The starting design was a 123-residue nanobody (VHH) against the toxin CcdB from Alphaproteobacteria, and it had no well-defined position on that target. All structures and binding effects here were computed, not measured.

Target sequence: MARFDVHRLKGAPDLLVVNVQAEFLDHLGSRVVVPLAPLGSVRQEVFSTLKPEIEVGGEPYILSTPDLGAALLSEFGEYVANVEARYRDDITRALDVLLTGF

Starting nanobody: QLQLQESGPGLVKPSETLSLTCTVSGGFINLIWFAWGWIRQPPGKGLEWIGDIDHSGSTNYNPSLENRVTISVDTSKNQFSLKLSSVTAADTAVYYCARRLLLYFPPDGIDVRGQGTLVTVSS

In silico complex, binder last:
Amino acid sequence: MARFDVHRLKGAPDLLVVNVQAEFLDHLGSRVVVPLAPLGSVRQEVFSTLKPEIEVGGEPYILSTPDLGAALLSEFGEYVANVEARYRDDITRALDVLLTGF
Amino acid sequence: QLQLQESGPGLVKPSETLSLTCTVSGGFINLIWFAWGWIRQPPGKGLEWIGDIDHSGSTNYNPSLENRVTISVDTSKNQFSLKLSSVTAADTAVYYCARRLLLYFPPDGIDVRGQGTLVTVSS
């Protein structure tokens, strides 16, 4: 399991999450993840620095950065994609806004 | 495997309060990405979303019912409940408890549902 991997959760297969935890912490039994909201499912379609667009499998999602949480390794299901090449900077910027205000 | 089971009286008198409990097994109710709630199906009609509650205690109710609905959670028992006050015959329905993904607009995003329990409002 690598940083910026997108997975489904076993208990909620319609929920996609992005692993945002630093890889040197891979010895921990959990990962910090951010859920992806399908673009058509949100009340307002507002992309922002805090909530950037992430395309996965040809479908647009919003990175719901304020909804980050911990998932146990046993809760991770199907690997879907890795989004680092395209979205590393957007995701890092969103986390910086959330956690530091910058 | 996550399972939801409704319990409560199957018969309620008009003007009284309908009270149901949902017991969650195979998972925990306080997870941050989910809401826990109730839907119902009157005889011969479609499903109607009643409302739900999230891990923070924030509720979201169907506007047509909101004056009569209370949904609450007991994390120590891994349960959540419905109270519907001042019932009439129109409230006769099969009631289902359900889990909903918070990222969707209600009533979309329901991914687990109980078997349902018939509640009849009758003298």
């Amino acid at each position: 399991m690598a940083r910026f991997d997108v997975h489904r959760l076993k208990g909620a297969p319609d929920l996609l999450v992005v692993n945002v935890q630093a890889e040197f912490l891979d010895h921990l039994g959990s990962r910090v993840v951010v859920p992806l909201a399908p673009l058509g499912s949100v009340r307002q379609e507002v992309f922002s620095t805090l909530k950037p667009e992430i395309e996965v499998g040809g479908e647009p999602y919003i990175l719901s950065t304020p909804d980050l949480g911990a998932a146990l390794l046993s809760e991770f299901g199907e690997y879907v994609a890795n989004v680092e090449a395209r979205y590393r900077d957007d995701i890092t910027r969103a986390l910086d806004v959330l956690l530091t205000g910058f | 495997q996550l399972q939801l089971q409704e319990s409560g009286p199957g018969l309620v008198k008009p003007s009284e309060t309908l009270s149901l409990t949902c017991t969650v097994s195979g998972g925990f109710i306080n997870l941050i990405w989910f809401a826990w709630g109730w839907i119902r199906q009157p005889p011969g009609k479609g499903l109607e979303w009643i409302g739900d509650i999230d891990h923070s205690g924030s509720t979201n109710y169907n506007p047509s019912l909101e004056n009569r609905v209370t949904i609450s959670v007991d994390t120590s028992k891994n349960q959540f409940s419905l109270k519907l006050s001042s019932v009439t015959a129109a409230d006769t329905a099969v009631y289902y408890c359900a889990r909903r993904l918070l990222l969707y607009f209600p009533p979309d995003g329901i991914d687990v549902r109980g078997q349902g329990t018939l509640v009849t409002v009758s003298s």

Numbering runs sequentially along each chain rather than following an antibody scheme. Residues are the nanobody's unless labelled as the target's, and "the parent" means the best design so far.

## Mutant 1: Tyr104 to Leu

Tyr104, in CDR3, had no assignable contacts. Substituting Leu worsened predicted binding. The mutant could not be placed reliably either, so the structures offered no explanation.

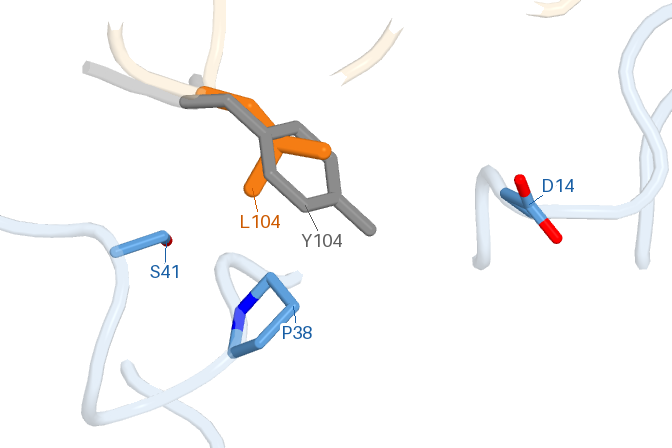
Tyr104 (gray) to Leu (orange), with target Asp14, Pro38 and Ser41 in blue. In every panel, a dashed line is a polar contact in that particular model; the text goes by what most predictions agree on, which may be fewer bonds.

## Mutant 2: Phe105 to Asp

Next door, Phe105, whose partners were also unknown, became Asp. The way I saw it, this was a non-event for predicted binding. The pose remained uncertain, and Phe stayed.

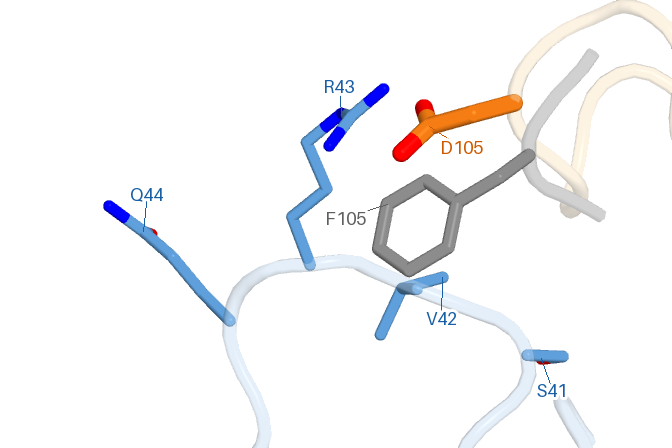
Phe105 to Asp, with target Ser41, Val42, Arg43 and Gln44.

## Mutant 3: Leu103 to Lys

Leu103, another CDR3 residue without defined contacts, became Lys. This was expected to weaken binding. A long, charged side chain may have been unwelcome, but without a dependable pose that was only a guess.

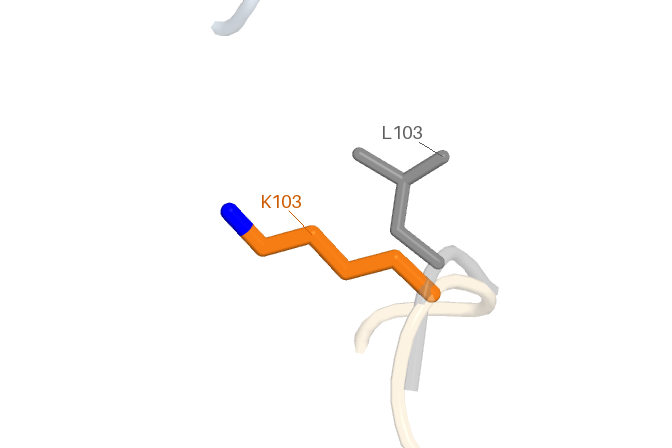
Leu103 to Lys, with the parent overlaid on the mutant's pose and no target residue near enough to draw.

## Mutant 4: Leu101 to Ile

Leu101 in CDR3, likewise unplaced, became its isomer Ile. Judged against the parent, this improved predicted binding, and it was kept. A clear pose emerged, with Ile101 against target Asp14 and Leu15. Branching nearer the backbone may have steadied the loop or fitted that surface better.

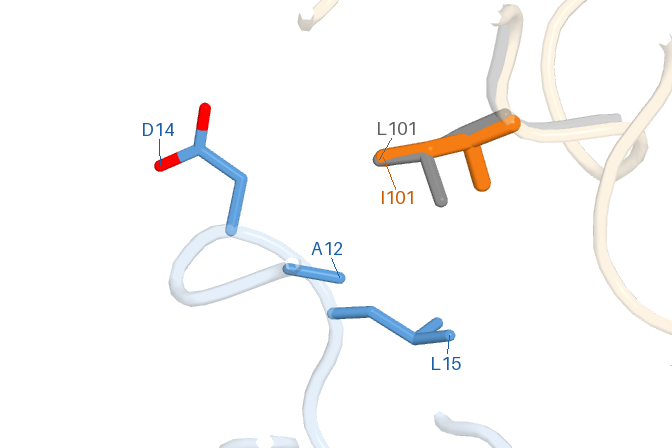
Leu101 to Ile, with target Ala12, Asp14 and Leu15.

## Mutant 5: Leu103 to Ala

Leu103, now resting on target Pro35 and Ala37, was trimmed to Ala. This mutant was predicted to bind more strongly and became the parent.

Ala103 still touched target Pro35. Tyr104 gained contact with target Ala37 and a hydrogen bond to the target's Asp14 backbone, and Ile32 reached target Gly69, although Trp33 lost its hydrogen bond to the target's Asp67 backbone. Removing bulk probably let the loop settle closer, which would also fit the result with Lys.

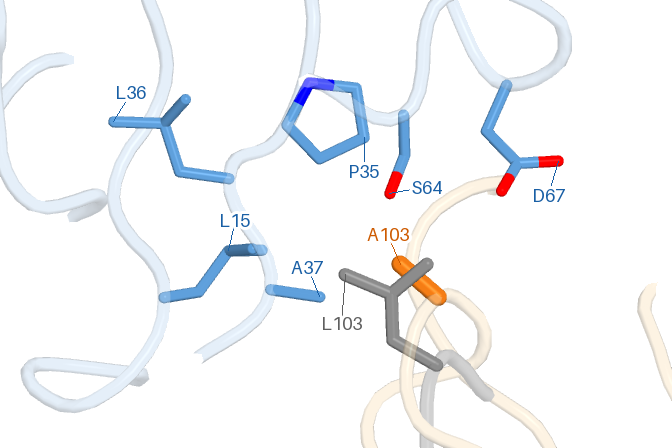
Leu103 to Ala, with target Leu15, Pro35, Ala37 and Asp67.

## Mutant 6: Asp108 to Gln

Asp108 in CDR3 lay against target Ser41. Replacing it with the longer, neutral Gln made predicted binding far worse. The nanobody no longer had a reliable pose, suggesting that Asp's short reach or its charge helped organize the loop.

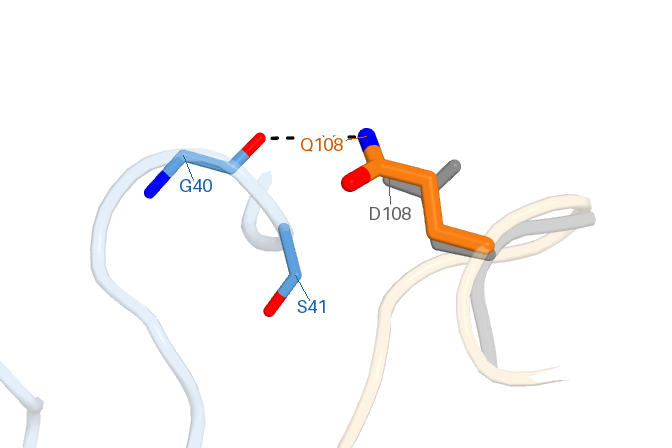
Asp108 to Gln, with target Gly40 and Ser41.

## Mutant 7: Tyr104 to Glu

Tyr104 hydrogen-bonded to the target's Asp14 backbone and covered target Ala37, Pro38 and Ser41. As I read the prediction, substituting Glu was a large loss for binding. The pose became uncertain, plausibly because a carboxylate could neither supply the ring's flat surface nor donate that hydrogen bond.

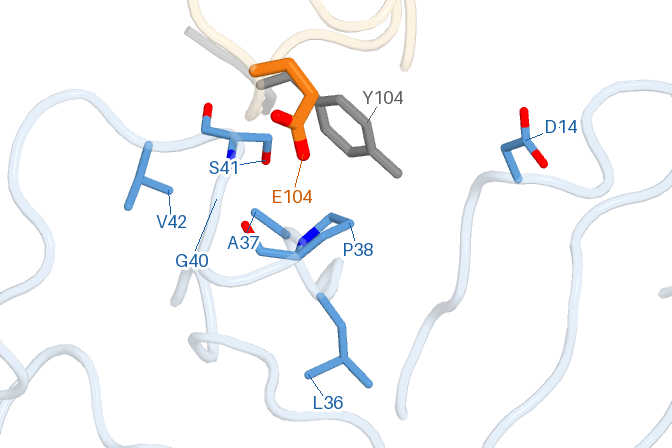
Tyr104 to Glu, overlaid on the parent's pose, with target Asp14, Ala37, Pro38 and Ser41.

## Mutant 8: Ile101 to Met

Ile101, which touched target Asp14 and Leu15, became Met. This was expected to weaken binding.

The nanobody shifted, putting Met101 on target Pro35 and Ala37. Phe28 and Leu31 met target Gly11, with Phe28 adding a backbone hydrogen bond. Meanwhile, Arg99 lost its hydrogen bond to that glycine, Trp33 left target Gly69, and Ala103 left target Pro35. Flexible, unbranched Met apparently could not hold the arrangement that Ile did.

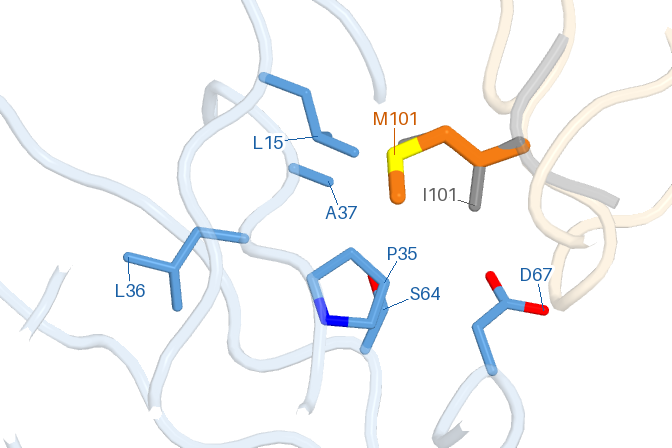
Ile101 to Met, with the parent overlaid on the mutant's pose, beside target Leu15, Pro35 and Ala37.

## Mutant 9: Asp54 to Ser

Asp54 in CDR2 had no consistent contact with the target. Relative to the parent, Ser conferred improved predicted binding and was carried forward.

Ser54 had no regular partner either, but CDR3 rearranged. Asp108 gained hydrogen bonds to the backbone and side chain of target Ser41, while Tyr104 lost contact with that serine. Phe105 gave up its backbone hydrogen bond there and reached target Ile62. Any benefit was presumably indirect, and the contacts did not establish its cause.

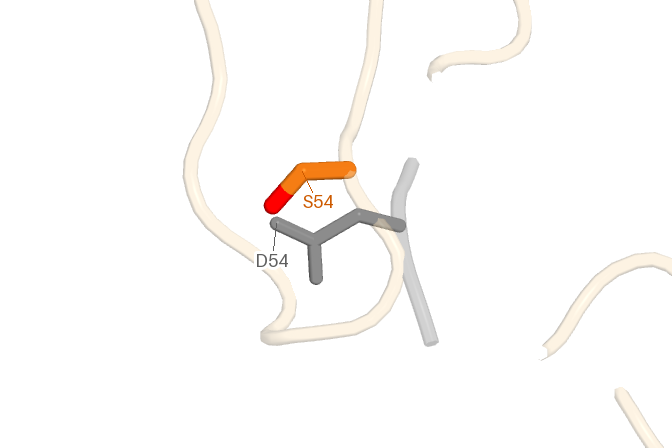
Asp54 to Ser, with no target residue close enough to show.

## Mutant 10: Phe34 to Tyr

Phe34 in CDR1 sat on target Ala12, and substituting Tyr added a hydroxyl. The mutant was predicted to bind far more weakly than the parent. No convincing pose remained, perhaps because the ring's tip had no room for a polar group.

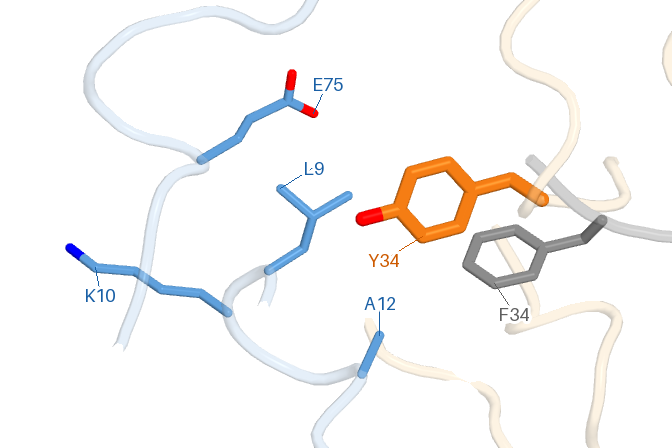
Phe34 to Tyr, with target Leu9, Lys10, Ala12 and Glu75.

## Mutant 11: Phe105 to Asp

Phe105 by now touched target Gly40 and Ile62. When Asp was tried on this parent, predicted binding held, and Phe stayed.

Asp105 lay against target Val42 and Arg43, hydrogen-bonded to the latter's backbone, and paired backbone to backbone with target Ser41. Tyr104 regained that serine, but Asp108 lost its hydrogen bonds to it. The gains and losses seemed to cancel.

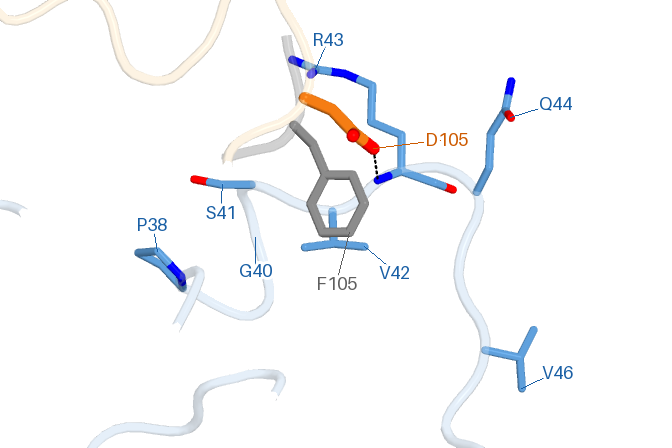
Phe105 to Asp, with target Gly40, Ser41, Val42 and Arg43.

## Mutant 12: Arg99 to Lys

Arg99 in CDR3 hydrogen-bonded to the target's Gly11 backbone. To my eye, substituting Lys was a major loss for predicted binding, and the pose became unreliable. Since the charge was preserved, the reach and hydrogen-bonding geometry of Arg's guanidinium group probably mattered.

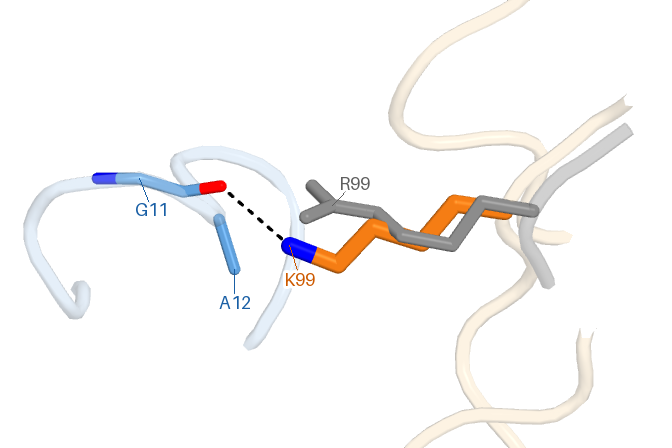
Arg99 to Lys, with target Gly11 and Ala12.

## Mutant 13: Phe34 to Thr and Tyr104 to Phe

Phe34 touched target Ala12, while Tyr104 lay on target Ala37 and Pro38 and bonded to the target's Asp14 backbone. Changing them to Thr and Phe was expected to weaken binding greatly. The mutant could not be placed with confidence. One substitution removed a ring and the other a hydroxyl, and either or both could have been responsible.

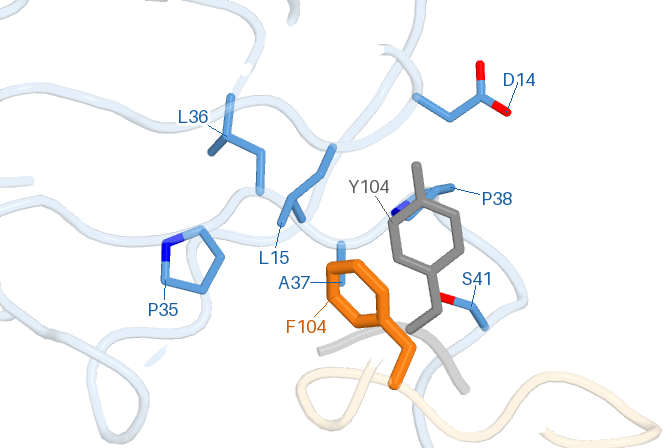
Tyr104 to Phe, with target Asp14, Ala37, Pro38 and Ser41.

## Mutant 14: Leu31 to Asn and Phe105 to Asp

Leu31 in CDR1, which had no persistent target contact, became Asn, and Phe105, on target Gly40 and Ile62, became Asp. Judged against the parent, the pair improved predicted binding, and both were kept.

Asn31 stayed free of lasting contacts. Asp105 engaged target Ser41, Val42 and Arg43 as in mutant 11, with the same side effects on Tyr104 and Asp108. Because Asp105 alone had been neutral on this parent, Asn31 likely contributed, independently or in combination, though the contacts did not show how.

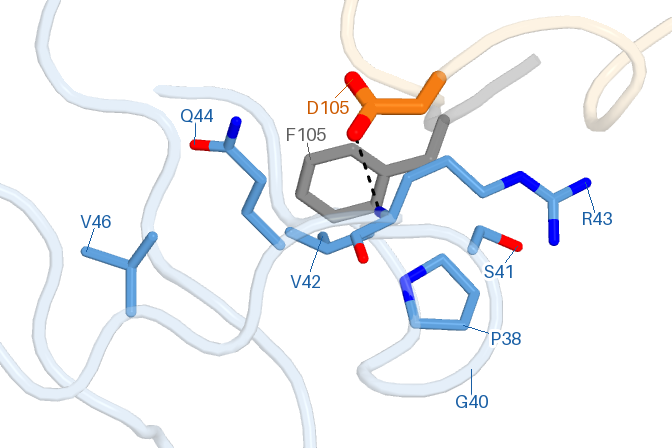
Phe105 to Asp, beside target Pro38, Ser41, Val42 and Arg43.

## Mutant 15: Asp105 to Gln and Asp108 to Ile

Asp105 held target Ser41 through Arg43, while Asp108 touched target Ser41 and formed a salt bridge with target Arg43. With Gln and Ile in their respective places, predicted binding worsened.

Gln105 kept most of the contacts but hydrogen-bonded to the side chain of target Arg43 instead of its backbone. Ile108 still touched target Ser41 but could not form the salt bridge. Removing acids beside an arginine was a plausible cost, though the two effects could not be separated.

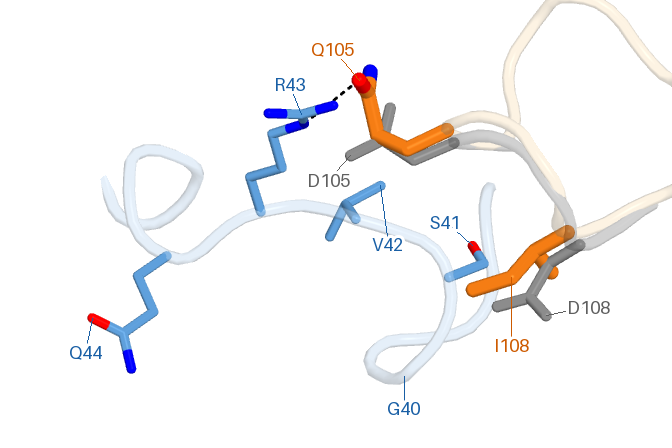
Asp105 to Gln and Asp108 to Ile, with target Gly40 through Gln44.

## Mutant 16: Ile101 to Val

Ile101, against target Asp14 and Leu15, was shortened to Val. I read this as a loss for predicted binding. Val101 reached only target Leu15, suggesting that Ile's length mattered along with its branching.

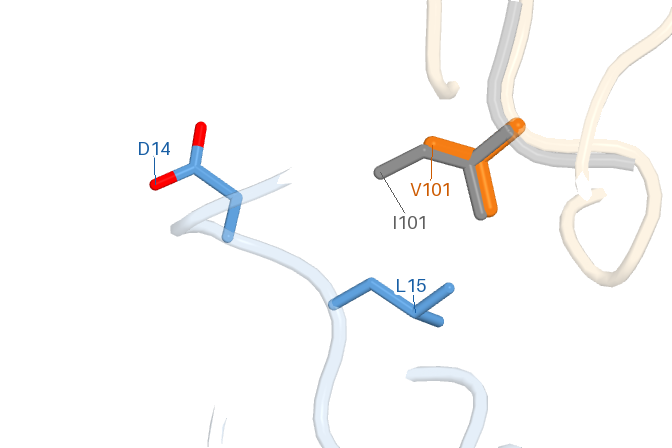
Ile101 to Val, with target Asp14 and Leu15.

## Mutant 17: Phe34 to Ile

Phe34, on target Ala12, became Ile. This was expected to weaken binding. Ile34 only grazed that alanine, so hydrophobicity without the ring's reach was apparently insufficient.

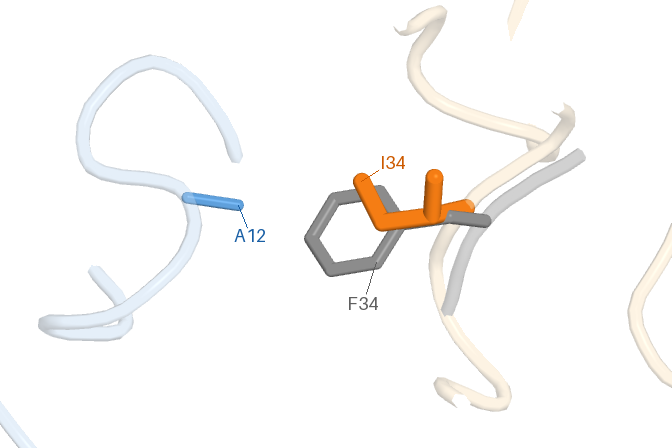
Phe34 to Ile, with target Ala12.

## Mutant 18: Trp33 to Leu and Asp108 to Glu

Trp33 in CDR1, spanning target Leu9, Leu15, Val33, Pro35 and Gly69, became Leu. Asp108, partnered with target Ser41 and Arg43, became Glu. Compared with the parent, the pair conferred sharply diminished predicted binding.

Leu33 reached only target Leu15 and Val33. Glu108 touched target Ser41 but lost the salt bridge despite keeping the charge. Ile101 also left target Asp14, while Ala103 picked up target Asp67. Both the smaller hydrophobic footprint and the longer acid may have contributed.

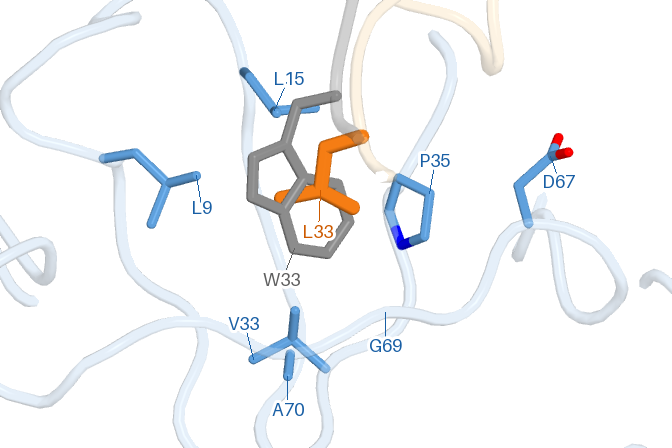
Trp33 to Leu, with target Leu9, Leu15, Val33, Pro35 and Gly69.

## The best design and what the predictions favored

Mutant 14 was the best overall, with a confidently modelled interface and far better predicted binding than the start. It carried Leu31 to Asn, Asp54 to Ser, Leu101 to Ile, Leu103 to Ala and Phe105 to Asp.

Final sequence: QLQLQESGPGLVKPSETLSLTCTVSGGFINNIWFAWGWIRQPPGKGLEWIGDISHSGSTNYNPSLENRVTISVDTSKNQFSLKLSSVTAADTAVYYCARRILAYDPPDGIDVRGQGTLVTVSS

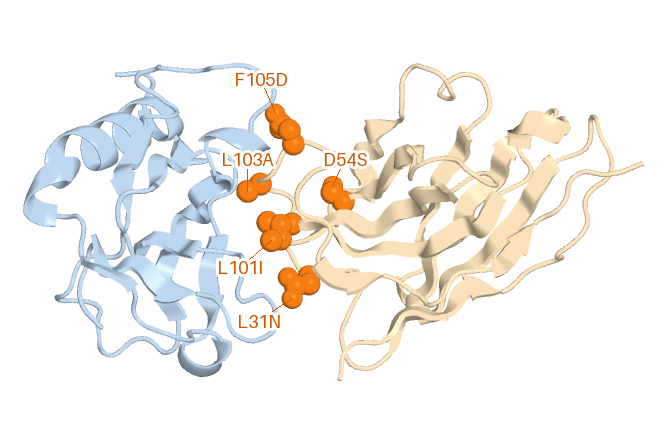
The final complex, with the target pale blue, the nanobody pale orange and side chains that differ from the start as orange spheres.

In CDR1, the predictions favored broad hydrophobic coverage: Ile32 on target Gly69, Trp33 across the patch around target Leu15 and Val33, and a plain Phe34 ring on target Ala12. In CDR3, they favored Ile's particular shape at 101 and a small residue at 103, with Arg99 and Tyr104 hydrogen-bonding to the target's backbone at Gly11 and Asp14. Along the target's Ser41 to Arg43 loop, Asp was preferred at 108, while 105 accepted either Phe or Asp. Small polar residues at 31 and 54 accompanied gains without steady contacts of their own.

The changes to avoid were a long side chain at 103, a nonaromatic residue at 104, and replacing Asp108. Even conservative swaps at the interface, such as Arg99 to Lys, Phe34 to Tyr and Ile101 to Val, were predicted to cost binding.